Interviewer: Which surface does this minibinder cover on its target, the Roadblock/LC7 domain containing protein from Trichomonas vaginalis?

The target sequence is MSDIDAVLKNFGAQPGVIGSMVLKLNGQTVKSTFSDQETLKYAGLITEFVRKAKSSLENTLVSSPLNVIRIRSHKNEIIITPDNDYLLVVVQDASASP

The starting binder is NNFLDDPGVHLEIMAQFGNNPALGVLVVLNYFYDRVKDPAIRARAKDLIDRLRALIRAGAPPPAEEFARAEEALSRESQRLHPDEQLIRVVLPQ

Backbone model:
Amino acid sequence: MSDIDAVLKNFGAQPGVIGSMVLKLNGQTVKSTFSDQETLKYAGLITEFVRKAKSSLENTLVSSPLNVIRIRSHKNEIIITPDNDYLLVVVQDASASP
Amino acid sequence: NNFLDDPGVHLEIMAQFGNNPALGVLVVLNYFYDRVKDPAIRARAKDLIDRLRALIRAGAPPPAEEFARAEEALSRESQRLHPDEQLIRVVLPQ
Repeated sequence: MSDIDAVLKNFGAQPGVIGSMVLKLNGQTVKSTFSDQETLKYAGLITEFVRKAKSSLENTLVSSPLNVIRIRSHKNEIIITPDNDYLLVVVQDASASP
Repeated sequence: NNFLDDPGVHLEIMAQFGNNPALGVLVVLNYFYDRVKDPAIRARAKDLIDRLRALIRAGAPPPAEEFARAEEALSRESQRLHPDEQLIRVVLPQ
């Protein structure tokens, strides 16, 4: 667990980062810097989006690893990086990334 | 955080699968298709999705310029819709 704590701490030190979390693909939260309510909302939407993103390839017969998803709104940007059975999620200020 | 609770928020989505940018575009188009309700715009989005899927299955690289123009035209058509149904801007990885 110290490896996960170190990863979250490193992202929190970067400018523009509002928070971060580590999720399992099934939607369970491993660790989060957000409140429990915010974490629950993020986890549900993020894992559902990742599942739909992967399912989009089912009709292509192509197998390719998902490297990253970036979702940007007018206020925030969510960066989702799969790592084995986990999802690393970083939420940052939209102005921090052009 | 209004990102998740504001139905009027425009989203820009990029998804990267390996070194194949067409897969990311397919994901974003499918996401848009799931949200849009206008039958004419859905049909146009589905046509683009089907064409892209066929190119991917054939191992052919998508003509990026042609798909960018088609996405842009679909985006213009969607601007007359409710903001939460508008085409999300596709950002190609690299």

Designer: It covers a helix, the exposed edge of a sheet, and the loop between them. The target's helix offers hydrophobic L45, F49, A53 and L57, with charged K41 and K52 nearby. Its edge strand, around N67 to R72, pairs backbone to backbone with the binder's first strand. All structures and outcomes here are computed predictions, with no laboratory measurement behind them.

Interviewer: Each variant is compared with the template, the best design so far. What happens with I13L and R57E?

Designer: The calculation strongly disfavors them, and finds no reliable binding arrangement. In the template, binder I13 rests against target F49, while binder R57 hydrogen-bonds to the target's N59 backbone and lies along T60 and L61. Either the altered branching or the charge reversal could be responsible.

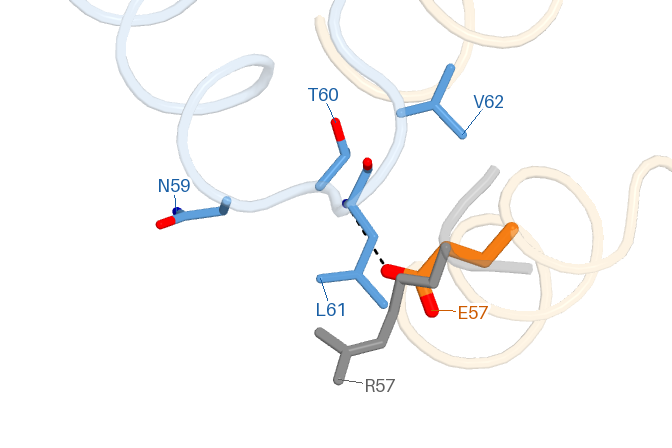
R57E beside target N59 to V62, with the old side chain gray, the new one orange and target residues blue. Here and below, any dashes link polar atoms that lie close in one sampled model; the text follows the consensus of the predictions, so the two can differ.

Interviewer: And L4V with F17L?

Designer: Predicted binding is greatly reduced, with no trustworthy placement. Binder L4 normally meets target K41, Y42 and L45, and binder F17 sits among target A53, L57, S64 and L66. Both replacements are smaller, so they may leave hydrophobic space unfilled.

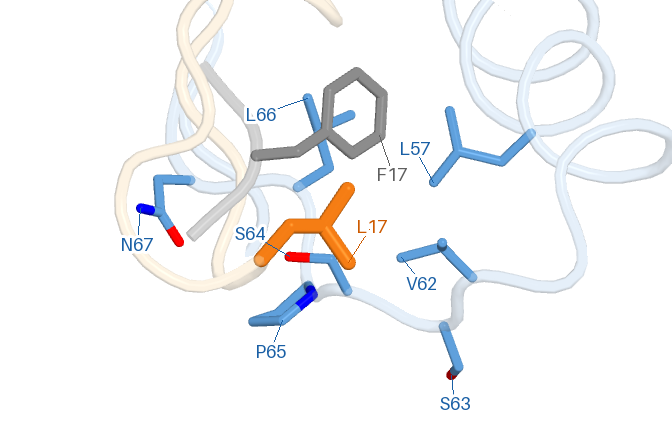
F17L laid onto the earlier pose, near target L57, S64 and L66.

Interviewer: What about G18I and L26Q?

Designer: That variant scores far below the template and cannot be docked with confidence. The backbone of binder G18 hydrogen-bonds to target S64, P65 and N67, in a loop that may need glycine's flexibility. Binder L26 only grazes the target, but a polar glutamine could unsettle the binder's own fold.

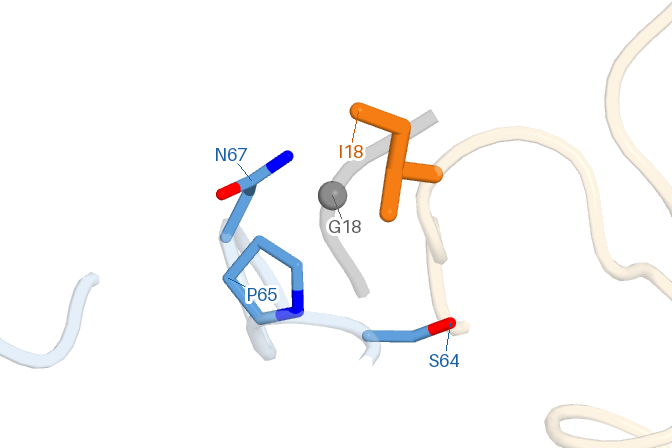
G18I beside target S64, P65 and N67.

Interviewer: How do D5Y and Q16Y fare?

Designer: They are expected to hurt badly, and the binder's position becomes uncertain. Tyrosine cannot reproduce binder D5's salt bridge to target K41. Binder Q16 pairs with target N67 and V68, where a bulky ring might also fit poorly.

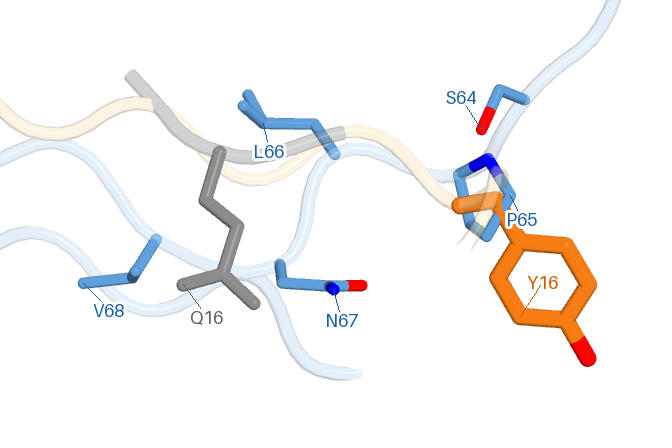
Q16Y laid onto the earlier pose, near target N67 and V68.

Interviewer: What does R53H do alone?

Designer: The modelled interaction gets weaker. Binder R53 leans on target N59, whereas the shorter histidine only brushes N59 and T60. Binder V27 gains contact with target F49, but the D5 salt bridge and R57's hydrogen bond disappear, suggesting that the disturbance spreads.

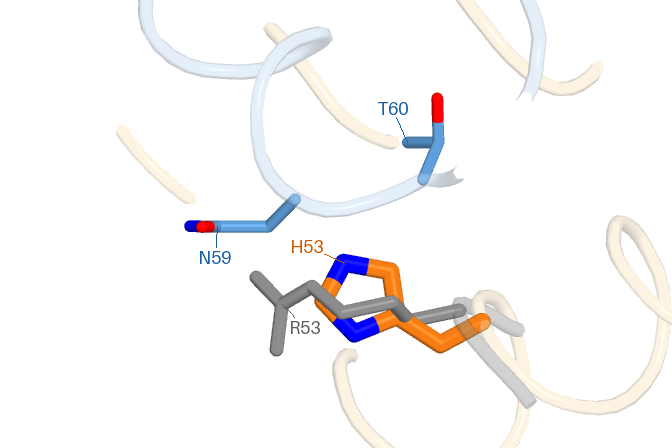
R53H beside target N59 and T60.

Interviewer: And L4I?

Designer: It scores below the template. Isoleucine keeps leucine's contacts and adds target I78, while binder G18 loses its hydrogen bond to target S64. The local contacts don't explain the decline.

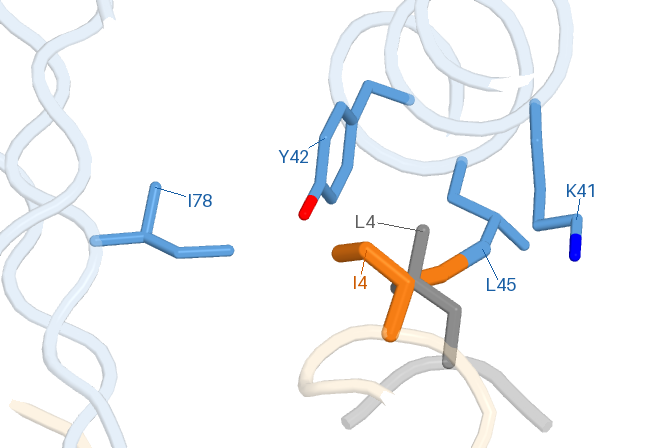
L4I among target K41, Y42, L45 and I78.

Interviewer: What comes of L4E with M14Y?

Designer: Predicted binding is reduced. The glutamate gives up L4's contacts, and the strand pairing slips by two residues. Binder position 14 now pairs with target N67 and V68 instead of R70, and binder E12 takes over R70. The D5 salt bridge goes too. Either substitution might prompt the slip.

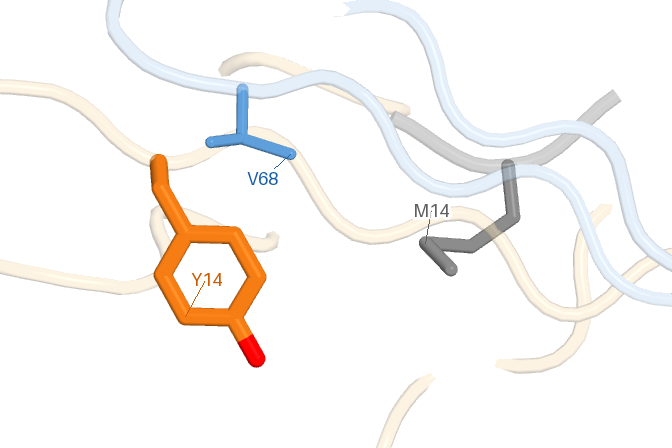
M14Y near target V68, with the old binder laid onto the new pose.

Interviewer: How about N1S and D34M?

Designer: The calculation disfavors this pair. Binder N1 hydrogen-bonds to target Y42, and binder D34 forms a salt bridge with target K52. Neither replacement holds a lasting contact, and which loss matters more is unresolved.

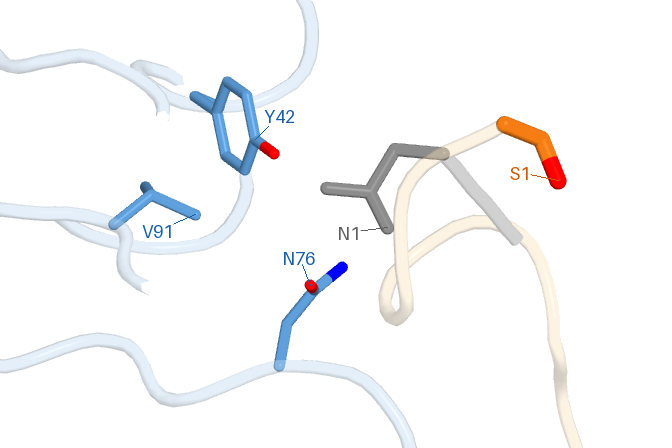
N1S with target Y42, N76 and V91.

Interviewer: And M14K with L23F?

Designer: The variant falls far below the template in score, without a dependable pose. Binder M14 lies against target R70, so lysine would put like charges together. Binder L23 touches target L57, where phenylalanine may be too large. Both explanations remain inferences.

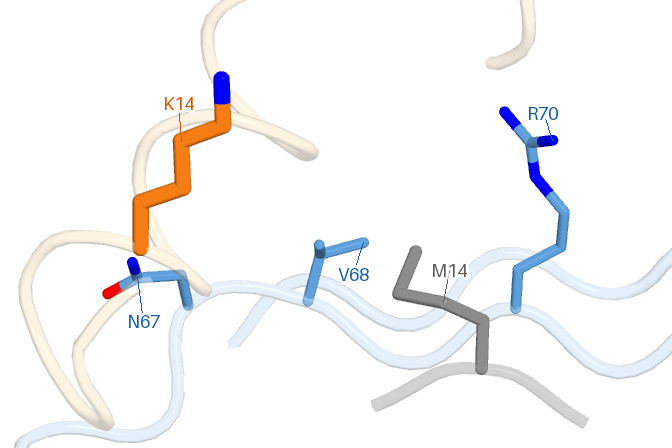
M14K laid onto the earlier pose, near target N67, V68 and R70.

Interviewer: What happens with A15I and A40K?

Designer: Predicted binding is improved, and this becomes the template. Binder A15 hardly reaches the target, but isoleucine meets target F49 and I69, and neighboring binder I13 also gains I69. Binder F3 and L4 lose some contacts. Position 40 stays off the interface, so better hydrophobic filling at 15 is the likelier cause, though it is not tested alone.

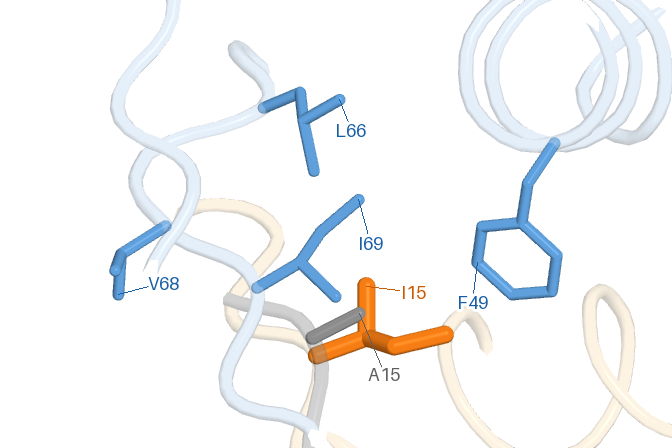
A15I with target F49, L66, V68 and I69.

Interviewer: What do H10R and R57N do on that template?

Designer: The modelled interaction gets stronger, so both are carried forward. Binder position 10 only skims the target around R72 and S73, before and after. Binder N57 keeps arginine's contacts with target T60 and L61 and adds a hydrogen bond to the L61 backbone, while binder L23 gains target V62. A short amide plausibly suits this loop, but the pair shares the credit.

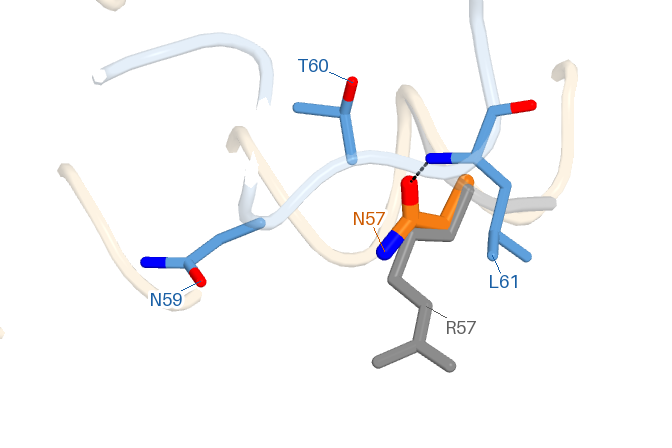
R57N beside target N59, T60 and L61.

Interviewer: And F3E with D5Q?

Designer: These are strongly disfavored by the calculation. In this template, binder F3 nestles among target L45, I46, F49 and I71. Glutamate leaves that greasy patch and hydrogen-bonds to target S73 and N76. Binder Q5 touches target L45 but has no salt bridge to K41. The new polar contacts apparently cannot repay those losses.

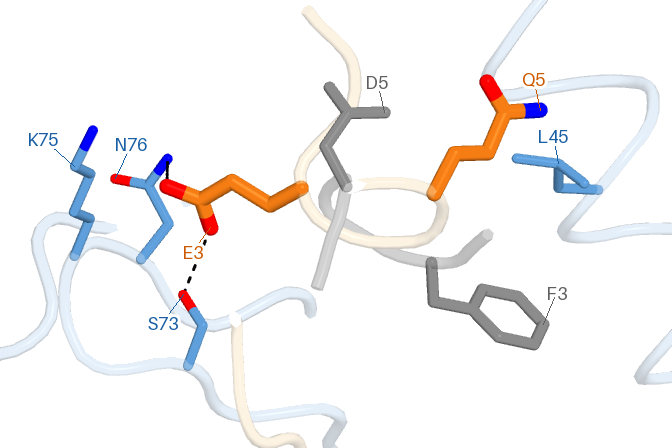
F3E and D5Q near target L45, S73, K75 and N76, with the old binder laid onto the new pose.

Interviewer: How do L11W and Q16I turn out?

Designer: Predicted binding drops sharply. Binder W11 extends leucine's contact with target S73 to I71 and R72. Binder I16 keeps the backbone pairing but no longer leans on target N67. Binder F3 leaves target F49, and L4 leaves R72 and S73, so the tryptophan may be crowding the binder's N-terminal loop.

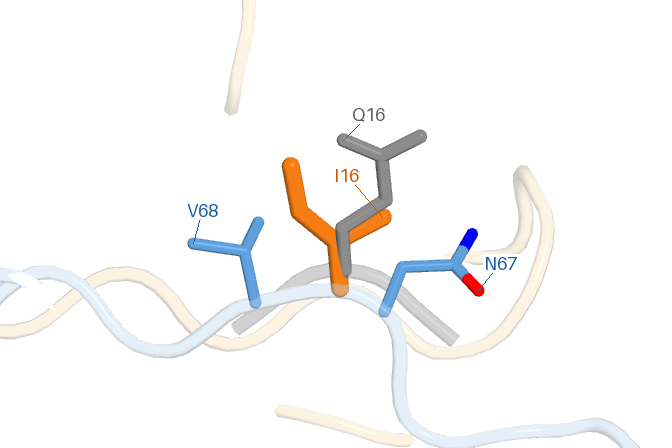
Q16I beside target N67 and V68.

Interviewer: What about N2L?

Designer: It is expected to hurt. Binder N2 lightly touches target K41 and L45, whereas leucine settles against Y42 and I78. Binder F3 meanwhile loses target L45 and I46. The new hydrophobic group seems to rearrange the loop at its neighbors' expense.

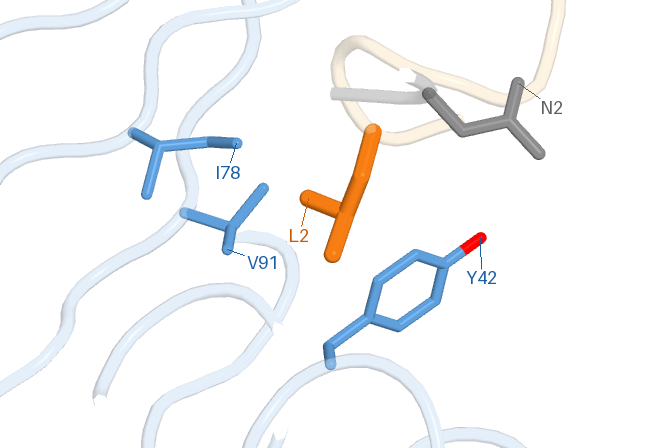
N2L near target Y42, I78 and V91, with the old binder laid onto the new pose.

Interviewer: And L4E by itself?

Designer: The modelled interaction weakens. Binder L4 here touches target R72, S73, N76 and I78, and glutamate holds none of them. Binder F3 also comes away from target L45, I46 and F49. Leucine probably helps seat the whole loop in a way a charged group cannot.

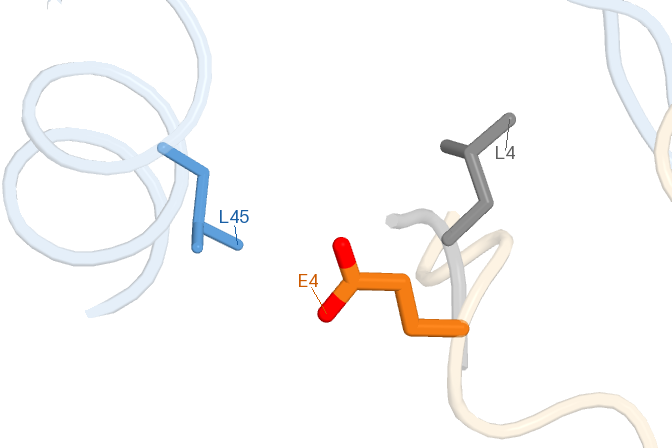
L4E near target L45, with the old binder laid onto the new pose.

Interviewer: What of L4V with Q16L?

Designer: Together they score far below the template. Of leucine's target partners, the shorter valine retains only S73. Binder L16 preserves glutamine's contacts, although binder G18 loses its hydrogen bond to target N67. Lost reach at position 4 may contribute, but the two effects cannot be separated.

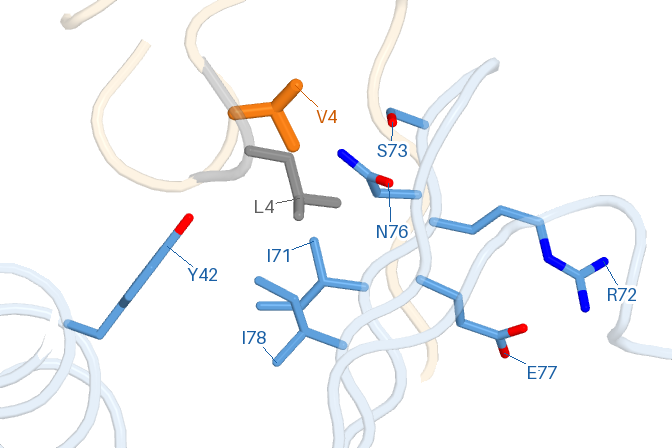
L4V near target R72, S73, N76 and I78.

Interviewer: What does E71L do?

Designer: The calculation favors it, making it the new template. Binder position 71, in the third helix, has no persistent target contact with either side chain. Binder F3 moves from target L45, I46 and F49 to N76 and I78, and binder L4 regains L45. The effect is presumably indirect, and the contacts don't reveal its cause.

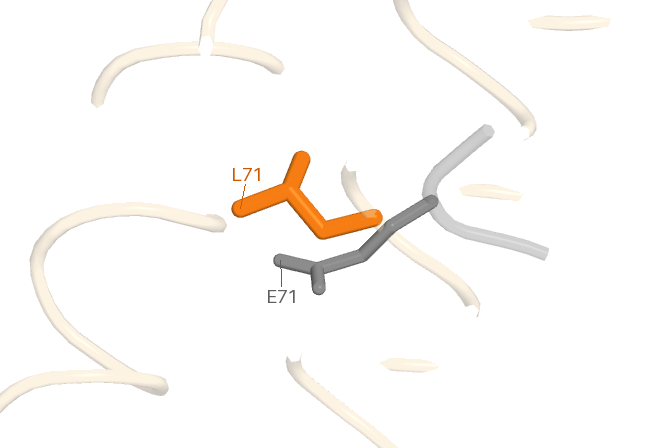
E71L, with no target residue close enough to be drawn.

Interviewer: And N2P with D34F?

Designer: Predicted binding is essentially unchanged, so the template stays. Binder P2 keeps asparagine's contacts with target K41 and Y42 and adds L45. Binder F34 gives up the salt bridge to target K52 and replaces it with nothing. Either that bridge matters little or gains elsewhere offset it.

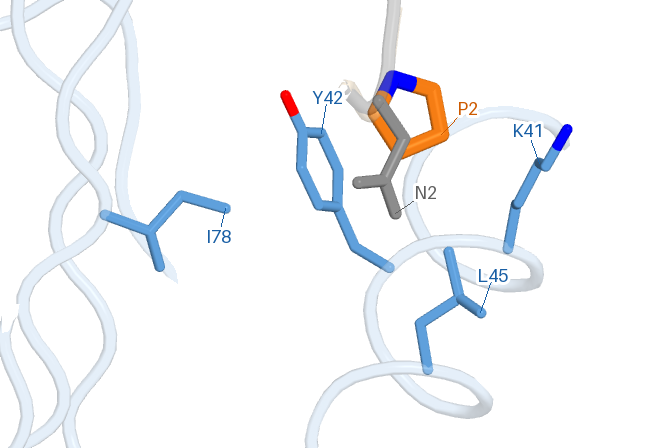
N2P with target K41, Y42, L45 and I78.

Interviewer: Which design comes out best overall?

Designer: The one carrying H10R, A15I, A40K, R57N and E71L. It scores far above the start, and its interface is predicted with confidence.

Its sequence is NNFLDDPGVRLEIMIQFGNNPALGVLVVLNYFYDRVKDPKIRARAKDLIDRLRALINAGAPPPAEEFARALEALSRESQRLHPDEQLIRVVLPQ

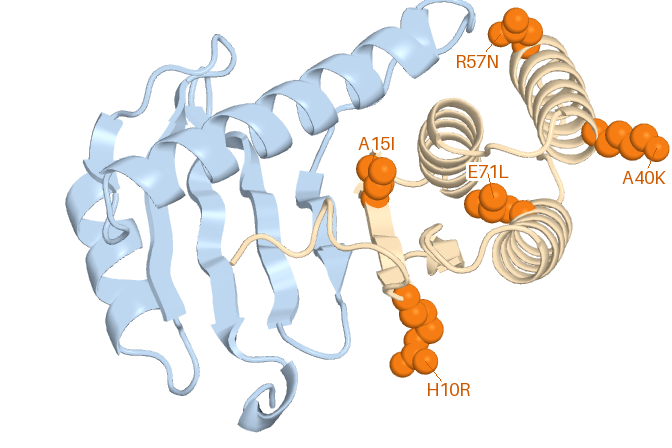
The final complex, with the target pale blue, the binder pale orange and side chains that differ from the start as orange spheres.

Interviewer: So what does this target want from a binder?

Designer: The predictions favor a strand whose backbone, at binder positions 12, 14 and 16, pairs with target R72, R70, V68 and N67, followed by glycine at 18. Beside that pairing they favor hydrophobic side chains: isoleucines at binder 13 and 15 against target F49, and F17, L23 and V27 around target L57.

At one end, the preferred design has binder N57 hydrogen-bonding to the backbone of target N59 and L61, with arginine outscoring histidine at binder 53. At the other, binder F3 and L4 cover target I71 and I78, and D5 pairs with target K41. Binder D34's bridge to target K52 looks more negotiable.

The calculations argue against isoleucine or glutamate at binder 4 and leucine at 2. With less certainty, since these come in pairs, they discourage charge at 3, shrinking 4 or 17, losing the acid at 5, and replacing M14, Q16 or G18. Extra contacts at one position do not ensure better predicted binding, particularly when its neighbors lose theirs.